# Design review: an antibody Fv against an archaeal DUF192 protein

The site posed a mixed chemical problem: loops rich in aromatic and aliphatic side chains lay beside strands bearing charged ones, and a single antibody Fv had to accommodate both. The target was a DUF192 domain-containing protein, possibly a single domain of it, from a Candidatus Aenigmatarchaeota archaeon. Every structure and outcome here was computed, not measured in an assay.

Target sequence: MVVVFNKTRNERVENIEVACSLFKRAKGLMFRKNGRMLFDFKKETKAGIWMLFVKFPLDIVFIGDDQKINKIVRDAKPISLNPKTWRLYRARCRFVLEVMAGETRTWQEEDKIKIVWDHERSDKSNC

Starting Fv: VH: EVQLQQSGAELVKPGASVKLSCKASGYTFTIYLMHWVKQRPGQGLEWIGLILPYWGKTYYNEKFKTRATLTVDKSSSTAYMQLSSLTSEDSAVYYCARPLAPRFFPIMYVWGTGTTVTVSS VL: QIVLTQSPALMAASPGEKVTITCSVSSSIDDYELHWYQQKSETSPKPWIYGDNLLVSGVPIRFSGSGSGTSYSLTISSLEAEDAATYYCQQSSPTSSTFGGGTKLEIK

A model of the two together, with the target as the first chain:
């Protein structure tokens, strides 16, 4: 588990799971009813992400290697079989933070972030 | 280990159909898109279409839409491509390919070994 | 109906030379949609560069990508013998994909 601090807003989001294998286990929040997840690409990349099999709305926060917010997508909706709902959200980032919709309501692009491990869950390479 | 094992070479006559298989292992088959790609000898890559196994939803290149059929068998983690009304233009290697991750914009990251189809009279 | 045109179709270069391969796109695309593959004789294509300029893990740093809109390129800063291959550009979306015709690169 990690805690993500928004240093600019003096706010935080807690109880965030980390995707242990970003690409191989990146089901992420698929098929869940709620939750929060941080994805670490380990370096700057161009992320394109979609809401396939995510059952609840998300705020999606794209965070650079400098731990600044590059883009926020608020209230991203689940998609259906209708291809018009197959929307891709894109940004340059190292991290993607997915949280329940509304949890980043005050957050803005360029806000400074700090990612902190919960000291109790730092066993083995934890991804 | 993620692997896409494709069926063996096919020799078929013009006007017939062929059904190629791509058996997936080492990952959750149903939630990744599966692409199919054609390559004629000495020529470039041509996208045939894709399937999302969980829903069985397909999208095709317009060029192949009337002759190609993509299906899956979820219980065996196997994707299939059937191509009908074969001509010599269909003599090619056919690949299946999977994106890097299910939620991320797909680059075709894991490629199958390819199946050679030869159409001859 | 996006069309990708690669140029040149065939080229040869000496070890140590700088090589540039181009990919022209029939209408403007987002660079996140443009990718490159390397294919050697009798093998499956390998993902090489994605999102225009990001190297796939294990790709040598002598490779780079650049471009925007309708014009993209792959560059090898100093050609090595192992770089002899055919290179394909690709434009993709969640529901469709298109490849360029390929550029075969040979060593002189």
């Amino acid at each position: 588990m990690v805690v993500v601090f928004n240093k600019t807003r003096n706010e935080r989001v807690e109880n965030i799971e980390v995707a242990c294998s970003l690409f191989k286990r990146a089901k992420g929040l698929m098929f869940r009813k709620n939750g929060r997840m941080l994805f670490d690409f380990k370096k700057e990349t161009k992320a394109g992400i979609w809401m396939l099999f995510v059952k609840f709305p998300l705020d999606i926060v794209f965070i650079g290697d400098d731990q600044k917010i590059n883009k926020i997508v608020r209230d991203a909706k689940p998609i259906s079989l209708n291809p018009k709902t197959w929307r891709l959200y894109r940004a340059r980032c190292r991290f993607v933070l997915e949280v329940m919709a509304g949890e980043t309501r005050t957050w803005q692009e360029e806000d400074k972030i700090k990612i902190v491990w919960d000291h109790e869950r730092s066993d083995k390479s934890n991804c | 280990e993620v692997q896409l094992q494709q069926s063996g070479a096919e020799l078929v006559k013009p006007g017939a159909s062929v059904k190629l298989s791509c058996k997936a292992s080492g990952y959750t088959f149903t939630i990744y898109l599966m692409h199919w790609v054609k390559q004629r000898p000495g020529q470039g890559l041509e996208w045939i279409g894709l399937i999302l196994p969980y829903w069985g939803k397909t999208y095709y290149n317009e060029k192949f839409k009337t002759r190609a059929t993509l299906t899956v068998d979820k219980s065996s983690s196997t994707a299939y491509m059937q191509l009908s009304s074969l001509t010599s233009e269909d003599s090619a290697v056919y690949y299946c390919a999977r994106p890097l991750a299910p939620r991320f914009f797909p680059i075709m990251y894991v490629w199958g070994t390819g199946t050679t189809v030869t159409v001859s009279s | 109906q996006i069309v990708l045109t690669q140029s040149p179709a065939l080229m040869a270069a000496s070890p140590g030379e700088k090589v540039t391969i181009t990919c022209s796109v029939s209408s403007s695309i987002d660079d996140y949609e443009l990718h490159w593959y390397q294919q050697k004789s009798e093998t499956s294509p390998k993902p090489w560069i994605y999102g225009d300029n990001l190297l796939v893990s294990g790709v040598p740093i002598r490779f780079s990508g650049s471009g925007s809109g309708t014009s993209y390129s792959l560059t090898i800063s100093s050609l090595e013998a192992e770089d002899a291959a055919t290179y394909y550009c690709q434009q993709s979306s969640p529901t469709s994909s298109t490849f360029g015709g390929g550029t075969k690169l040979e060593i002189k």

Numbering runs sequentially along each chain. Binder residues are marked heavy-chain or light-chain, and each mutant was built on and compared with the baseline, the best design up to that point.

## 1. Heavy-chain P102Y, light-chain P94G

With heavy-chain P102Y and light-chain P94G, the Fv was predicted to bind far worse. Heavy-chain Pro102 had rested against target Ala26 and Met30 and made a backbone hydrogen bond to target Trp50, which light-chain Pro94 also touched. The mutant could not be placed reliably. Losing either proline may have loosened a loop around Trp50.

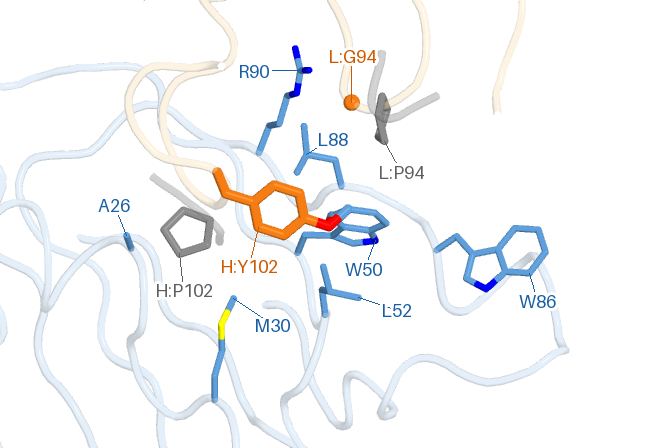
Heavy-chain P102Y and light-chain P94G near target Met30, Trp50 and Trp86, with old side chains gray, new ones orange and target residues blue. Each close-up shows one of several predicted models, with close polar atoms joined by dashes; the discussion ignores those that don't recur across predictions.

## 2. Heavy-chain I31D, L100Y

The heavy-chain I31D/L100Y mutant behaved in the model as a severely compromised binder. Heavy-chain Ile31 had lain against target Lys27, Met30, Phe31 and Phe53, and heavy-chain Leu100 against target Phe23. No dependable complex emerged. A carboxylate probably suited that largely greasy patch poorly, though the bulkier tyrosine could also have been responsible.

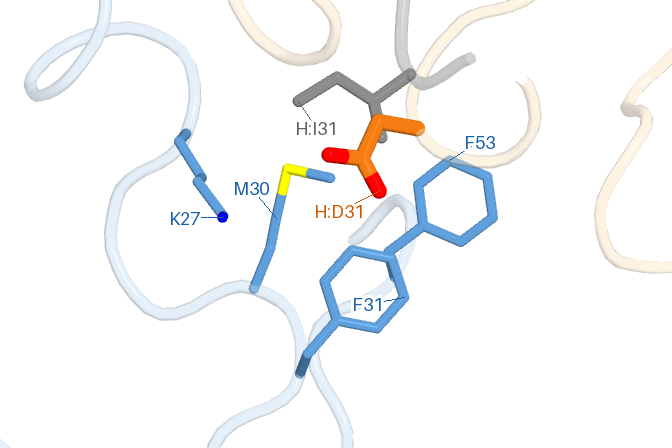
Heavy-chain I31D with target Lys27, Met30, Phe31 and Phe53.

## 3. Heavy-chain Y59F, light-chain T95Y

When heavy-chain Y59F was paired with light-chain T95Y, predicted binding worsened. Heavy-chain Phe59 kept the tyrosine's contacts with target Pro83 and Trp86, whereas light-chain Tyr95 only grazed Trp86, against which the threonine had packed. Backbone hydrogen bonds to target Gly48 and Arg92 also disappeared, suggesting a wider shift in the fit.

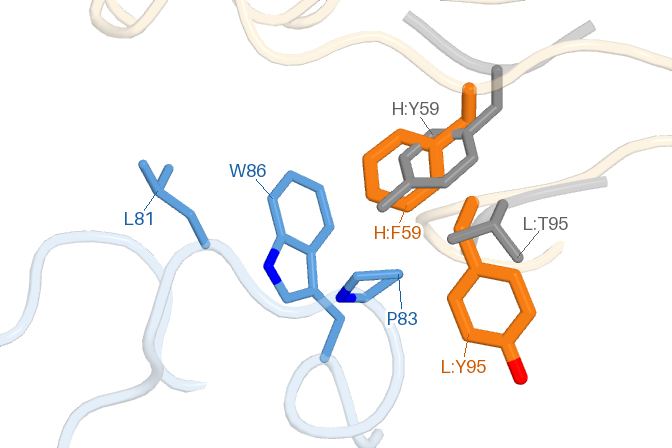
Heavy-chain Y59F and light-chain T95Y with target Leu81, Pro83 and Trp86.

## 4. Light-chain Y50M, D52E

Light-chain Y50M with D52E gave a predicted improvement on the baseline. Light-chain Met50 gave up the tyrosine's hydrogen bond to target Thr45. Light-chain Asp52 had scarcely reached target Lys46, but the longer glutamate formed a salt bridge with target Arg92. Light-chain Asp31 lost its bridge to Lys46, while heavy-chain Leu52, Trp55 and Lys57 gained contact with target Trp86. The new bridge or the extra packing may have helped. Both mutations were carried forward.

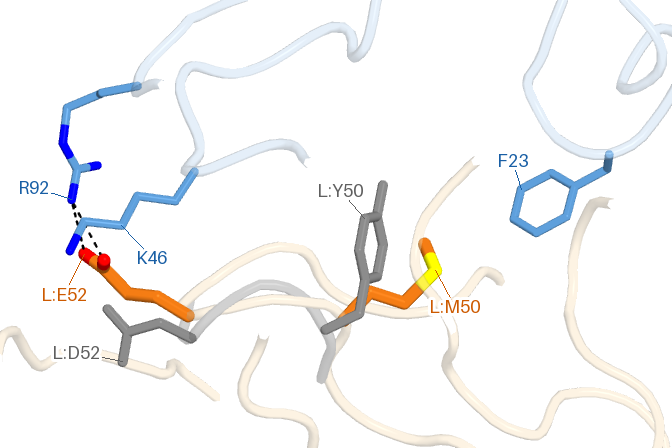
Light-chain D52E and Y50M with target Phe23, Lys46 and Arg92, the old binder laid onto the new pose.

## 5. Heavy-chain L52R, F105Q

As a result of heavy-chain L52R and F105Q, predicted affinity fell sharply. Heavy-chain Leu52 had sat among target Leu52, Phe53 and Trp86, and heavy-chain Phe105 against target Leu22, Phe41 and Ala47. The model found no convincing arrangement, plausibly because both mutations put polar groups against nonpolar surfaces.

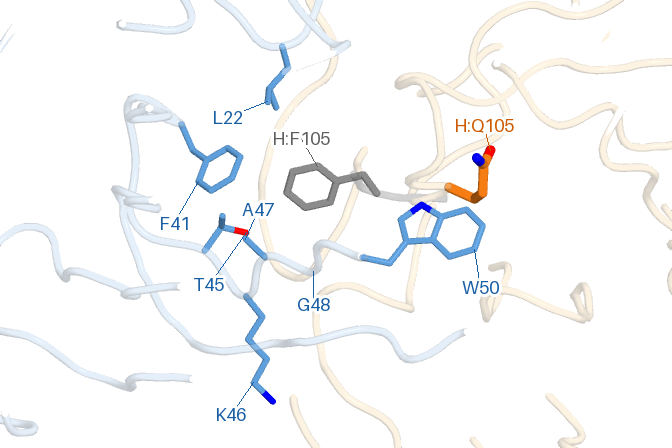
Heavy-chain F105Q with target Leu22, Phe41 and Ala47, the mutant laid onto the earlier design's pose.

## 6. Light-chain I29E, N53G

Given light-chain I29E and N53G, the Fv was expected to bind better. Light-chain position 29 stayed at the fringe of target Arg90. Light-chain Gly53 surrendered the asparagine's hydrogen bonds to target Lys43, Glu44 and Thr45, and light-chain Glu52 switched from target Arg92 to Arg90. The mutated residues' contacts did not explain the gain, although added negative charge may have suited this basic region. Both mutations joined the baseline.

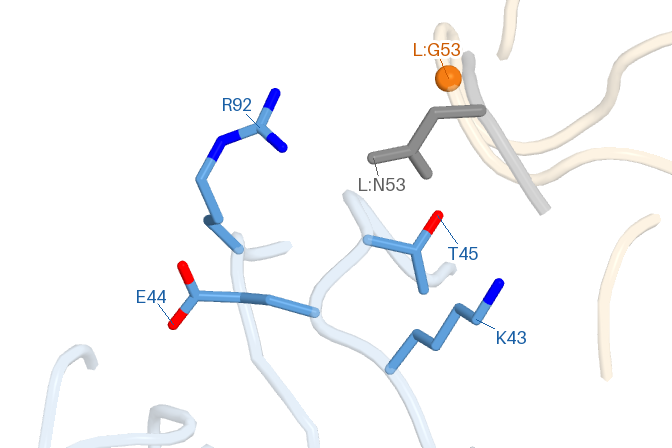
Light-chain N53G with target Lys43, Glu44, Thr45 and Arg92.

## 7. Heavy-chain W55Y, R103S

The heavy-chain W55Y/R103S mutant was modelled as a much poorer binder. Heavy-chain Trp55 had covered target Phe53, Ser80 and Leu81. Heavy-chain Arg103 had packed against target Met30, Trp50 and Val54, hydrogen-bonded to the Trp50 backbone and formed a salt bridge with target Glu98. The mutant's placement was uncertain. Serine could supply neither the reach nor the charge, but the smaller ring may have contributed too.

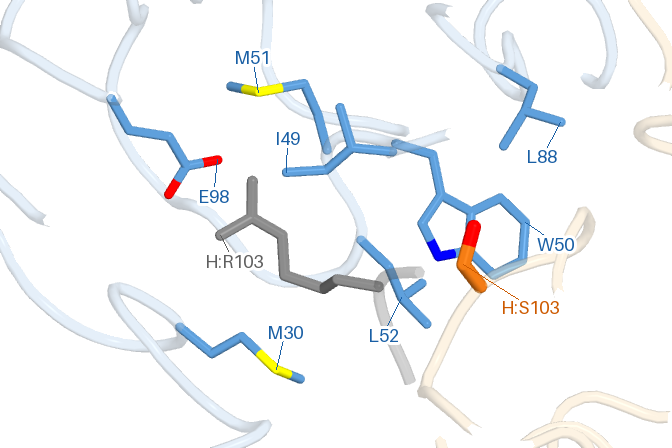
Heavy-chain R103S with target Met30, Trp50 and Glu98, the mutant laid onto the earlier design's pose.

## 8. Heavy-chain R103P, F105D

With heavy-chain R103P and F105D together, computed binding worsened greatly, and no trustworthy pose remained. The original residues had paired backbone to backbone with target Trp50 and Gly48, respectively. Proline lacks both an amide hydrogen and a positive charge, while aspartate would bring charge toward target Leu22 and Phe41. Either could have disrupted this stretch of CDR-H3.

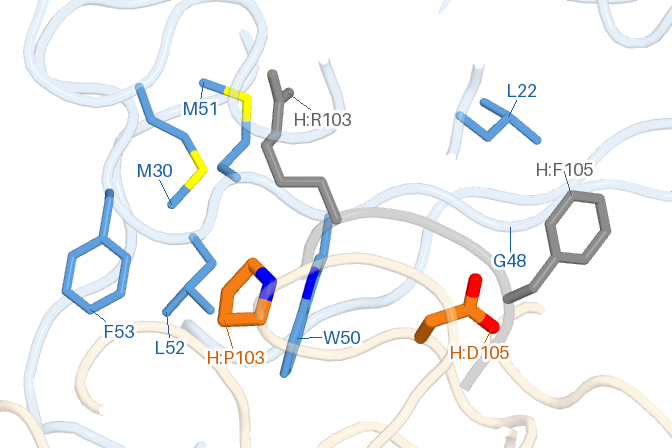
Heavy-chain R103P and F105D with target Leu22, Gly48 and Trp50, the mutant laid onto the earlier design's pose.

## 9. Heavy-chain L33M, F104D

Heavy-chain L33M with F104D was a predicted regression from the baseline. Heavy-chain Met33 kept contact with target Trp86 and added Trp50. Heavy-chain Asp104 found a salt bridge with target Arg25 but abandoned the phenylalanine's packing against target Leu22, Phe39, Phe41 and Ile49. The ion pair probably failed to repay the lost hydrophobic burial.

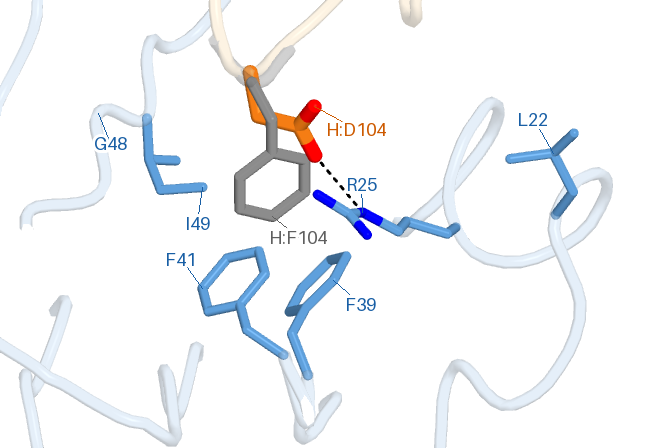
Heavy-chain F104D with target Leu22, Arg25, Phe39, Phe41 and Ile49.

## 10. Heavy-chain L52Y, light-chain P94W

Following heavy-chain L52Y and light-chain P94W, modelled affinity decreased. Heavy-chain Tyr52 exchanged target Leu52, Phe53 and Trp86 for Trp50. Light-chain Trp94 kept Trp50 but lost target Trp86 and Leu88. Both rings thus met the same tryptophan, suggesting that extra bulk fitted this area less well.

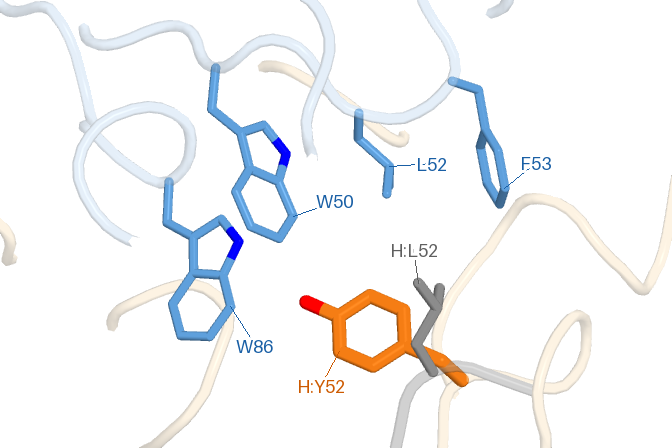
Heavy-chain L52Y with target Trp50, Leu52, Phe53 and Trp86.

## 11. Heavy-chain R103L, light-chain E52A

Carrying heavy-chain R103L and light-chain E52A, the Fv was predicted to bind far worse and could not be confidently positioned. The mutations removed the charges that had paired with target Glu98 and Arg90, respectively. Leucine retained hydrophobic bulk, which was apparently not enough with both charges gone.

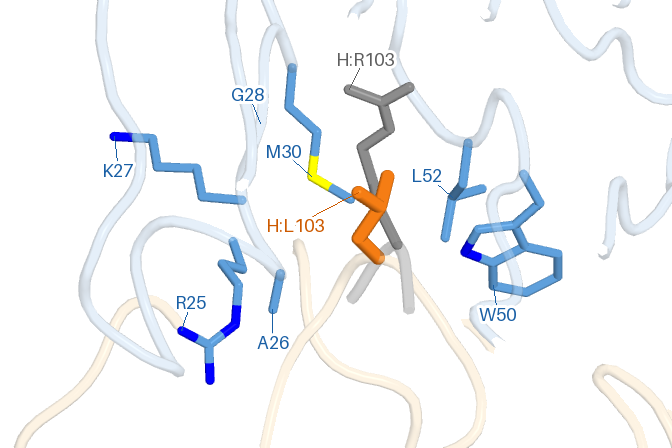
Heavy-chain R103L with target Met30, Trp50 and Leu52.

## 12. Heavy-chain R103K, light-chain P94L

The heavy-chain R103K, light-chain P94L mutant behaved in the model as roughly equivalent to the baseline. Heavy-chain Lys103 preserved the Glu98 salt bridge and the Trp50 backbone hydrogen bonds on the target, despite less packing. Light-chain Leu94 still touched target Trp50 and Trp86, but not Leu88. A long cationic side chain therefore seemed sufficient at heavy-chain 103. Neither mutation was kept.

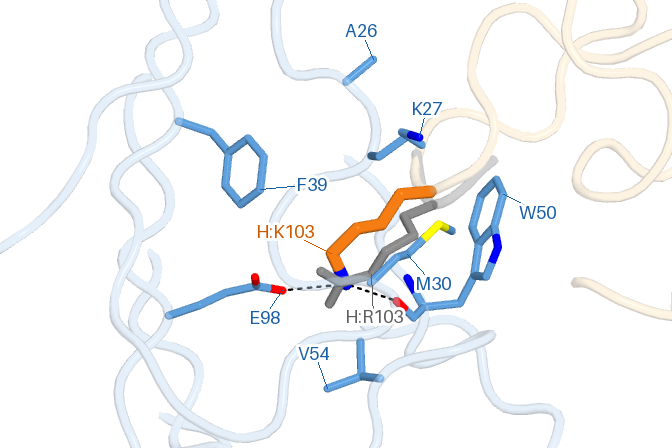
Heavy-chain R103K with target Met30, Trp50, Val54 and Glu98.

## 13. Heavy-chain R103A, light-chain E52T

When heavy-chain R103A accompanied light-chain E52T, predicted binding dropped steeply and the complex was poorly defined. Alanine could not reach target Glu98, and threonine offered no charge to target Arg90. The result fitted a need for positive charge at heavy-chain 103 without isolating it.

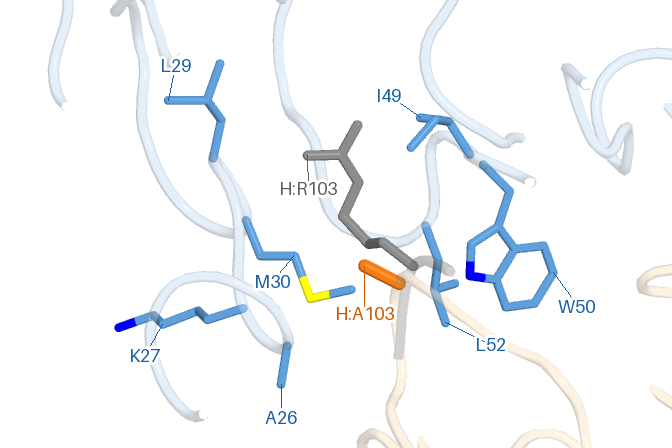
Heavy-chain R103A with target Met30, Ile49 and Trp50.

## 14. Heavy-chain P106L, light-chain E52D

Heavy-chain P106L with light-chain E52D was a computed improvement on the baseline. Heavy-chain Leu106 packed against target Leu88, as the proline had. Light-chain Asp52, the starting residue restored, bridged to target Arg92 instead of Arg90. Light-chain Leu54 gained contact with target Lys43, while heavy-chain Phe105 lost its hydrogen bond to target Gly48. These exchanges left the cause of the gain unclear. Both mutations were kept.

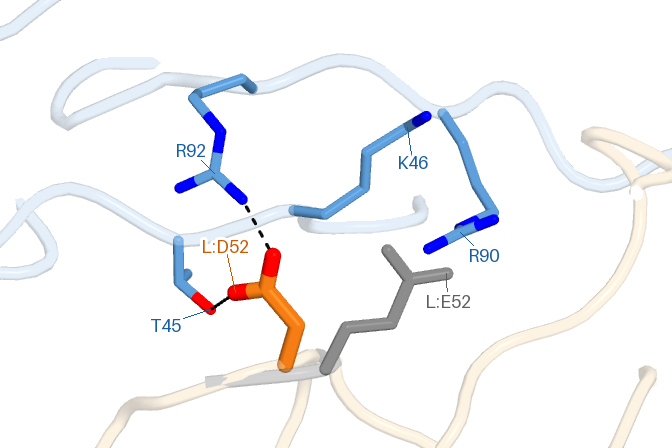
Light-chain E52D with target Thr45, Lys46, Arg90 and Arg92.

## The resulting design

Mutant 14 was the best overall, predicted to bind far better than the start and with a confidently modelled interface. Its net mutations were heavy-chain P106L and light-chain I29E, Y50M and N53G.

Final Fv: VH: EVQLQQSGAELVKPGASVKLSCKASGYTFTIYLMHWVKQRPGQGLEWIGLILPYWGKTYYNEKFKTRATLTVDKSSSTAYMQLSSLTSEDSAVYYCARPLAPRFFLIMYVWGTGTTVTVSS VL: QIVLTQSPALMAASPGEKVTITCSVSSSEDDYELHWYQQKSETSPKPWIMGDGLLVSGVPIRFSGSGSGTSYSLTISSLEAEDAATYYCQQSSPTSSTFGGGTKLEIK

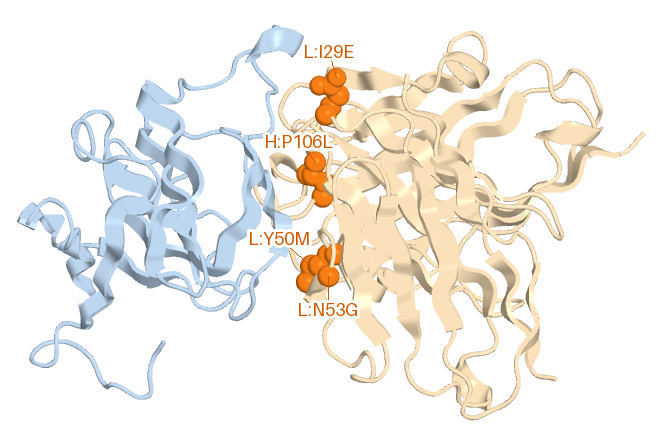
The whole final complex, with the target pale blue, the binder pale orange and side chains differing from the start as orange spheres.

## What the predictions favor

Mutations always came in pairs, so preferences at single positions remain inferences. The predictions favor a long cation, arginine or lysine, at heavy-chain 103, reaching target Glu98 while pairing with the Trp50 backbone. Every mutant lacking that charge fared far worse in the model.

Around it they favor nonpolar heavy-chain residues: Phe104 and Phe105 against target Leu22 and Phe41, Pro102 against Met30, Ile31 against Phe31 and Phe53, and Leu52 and Trp55 against Phe53 and Trp86. Near target Trp50 and Trp86, light-chain 94 appeared to accept proline or leucine.

Facing target Lys46, Arg90 and Arg92, they favor an acidic light chain, including aspartate or glutamate at position 52, with the exact salt-bridge partners free to vary. The side-chain hydrogen bonds from light-chain 50 and 53 appeared dispensable. They disfavor charged or polar replacements in the hydrophobic core, even when a new salt bridge forms, and large aromatic rings at heavy-chain 52 or 102 and light-chain 94 or 95.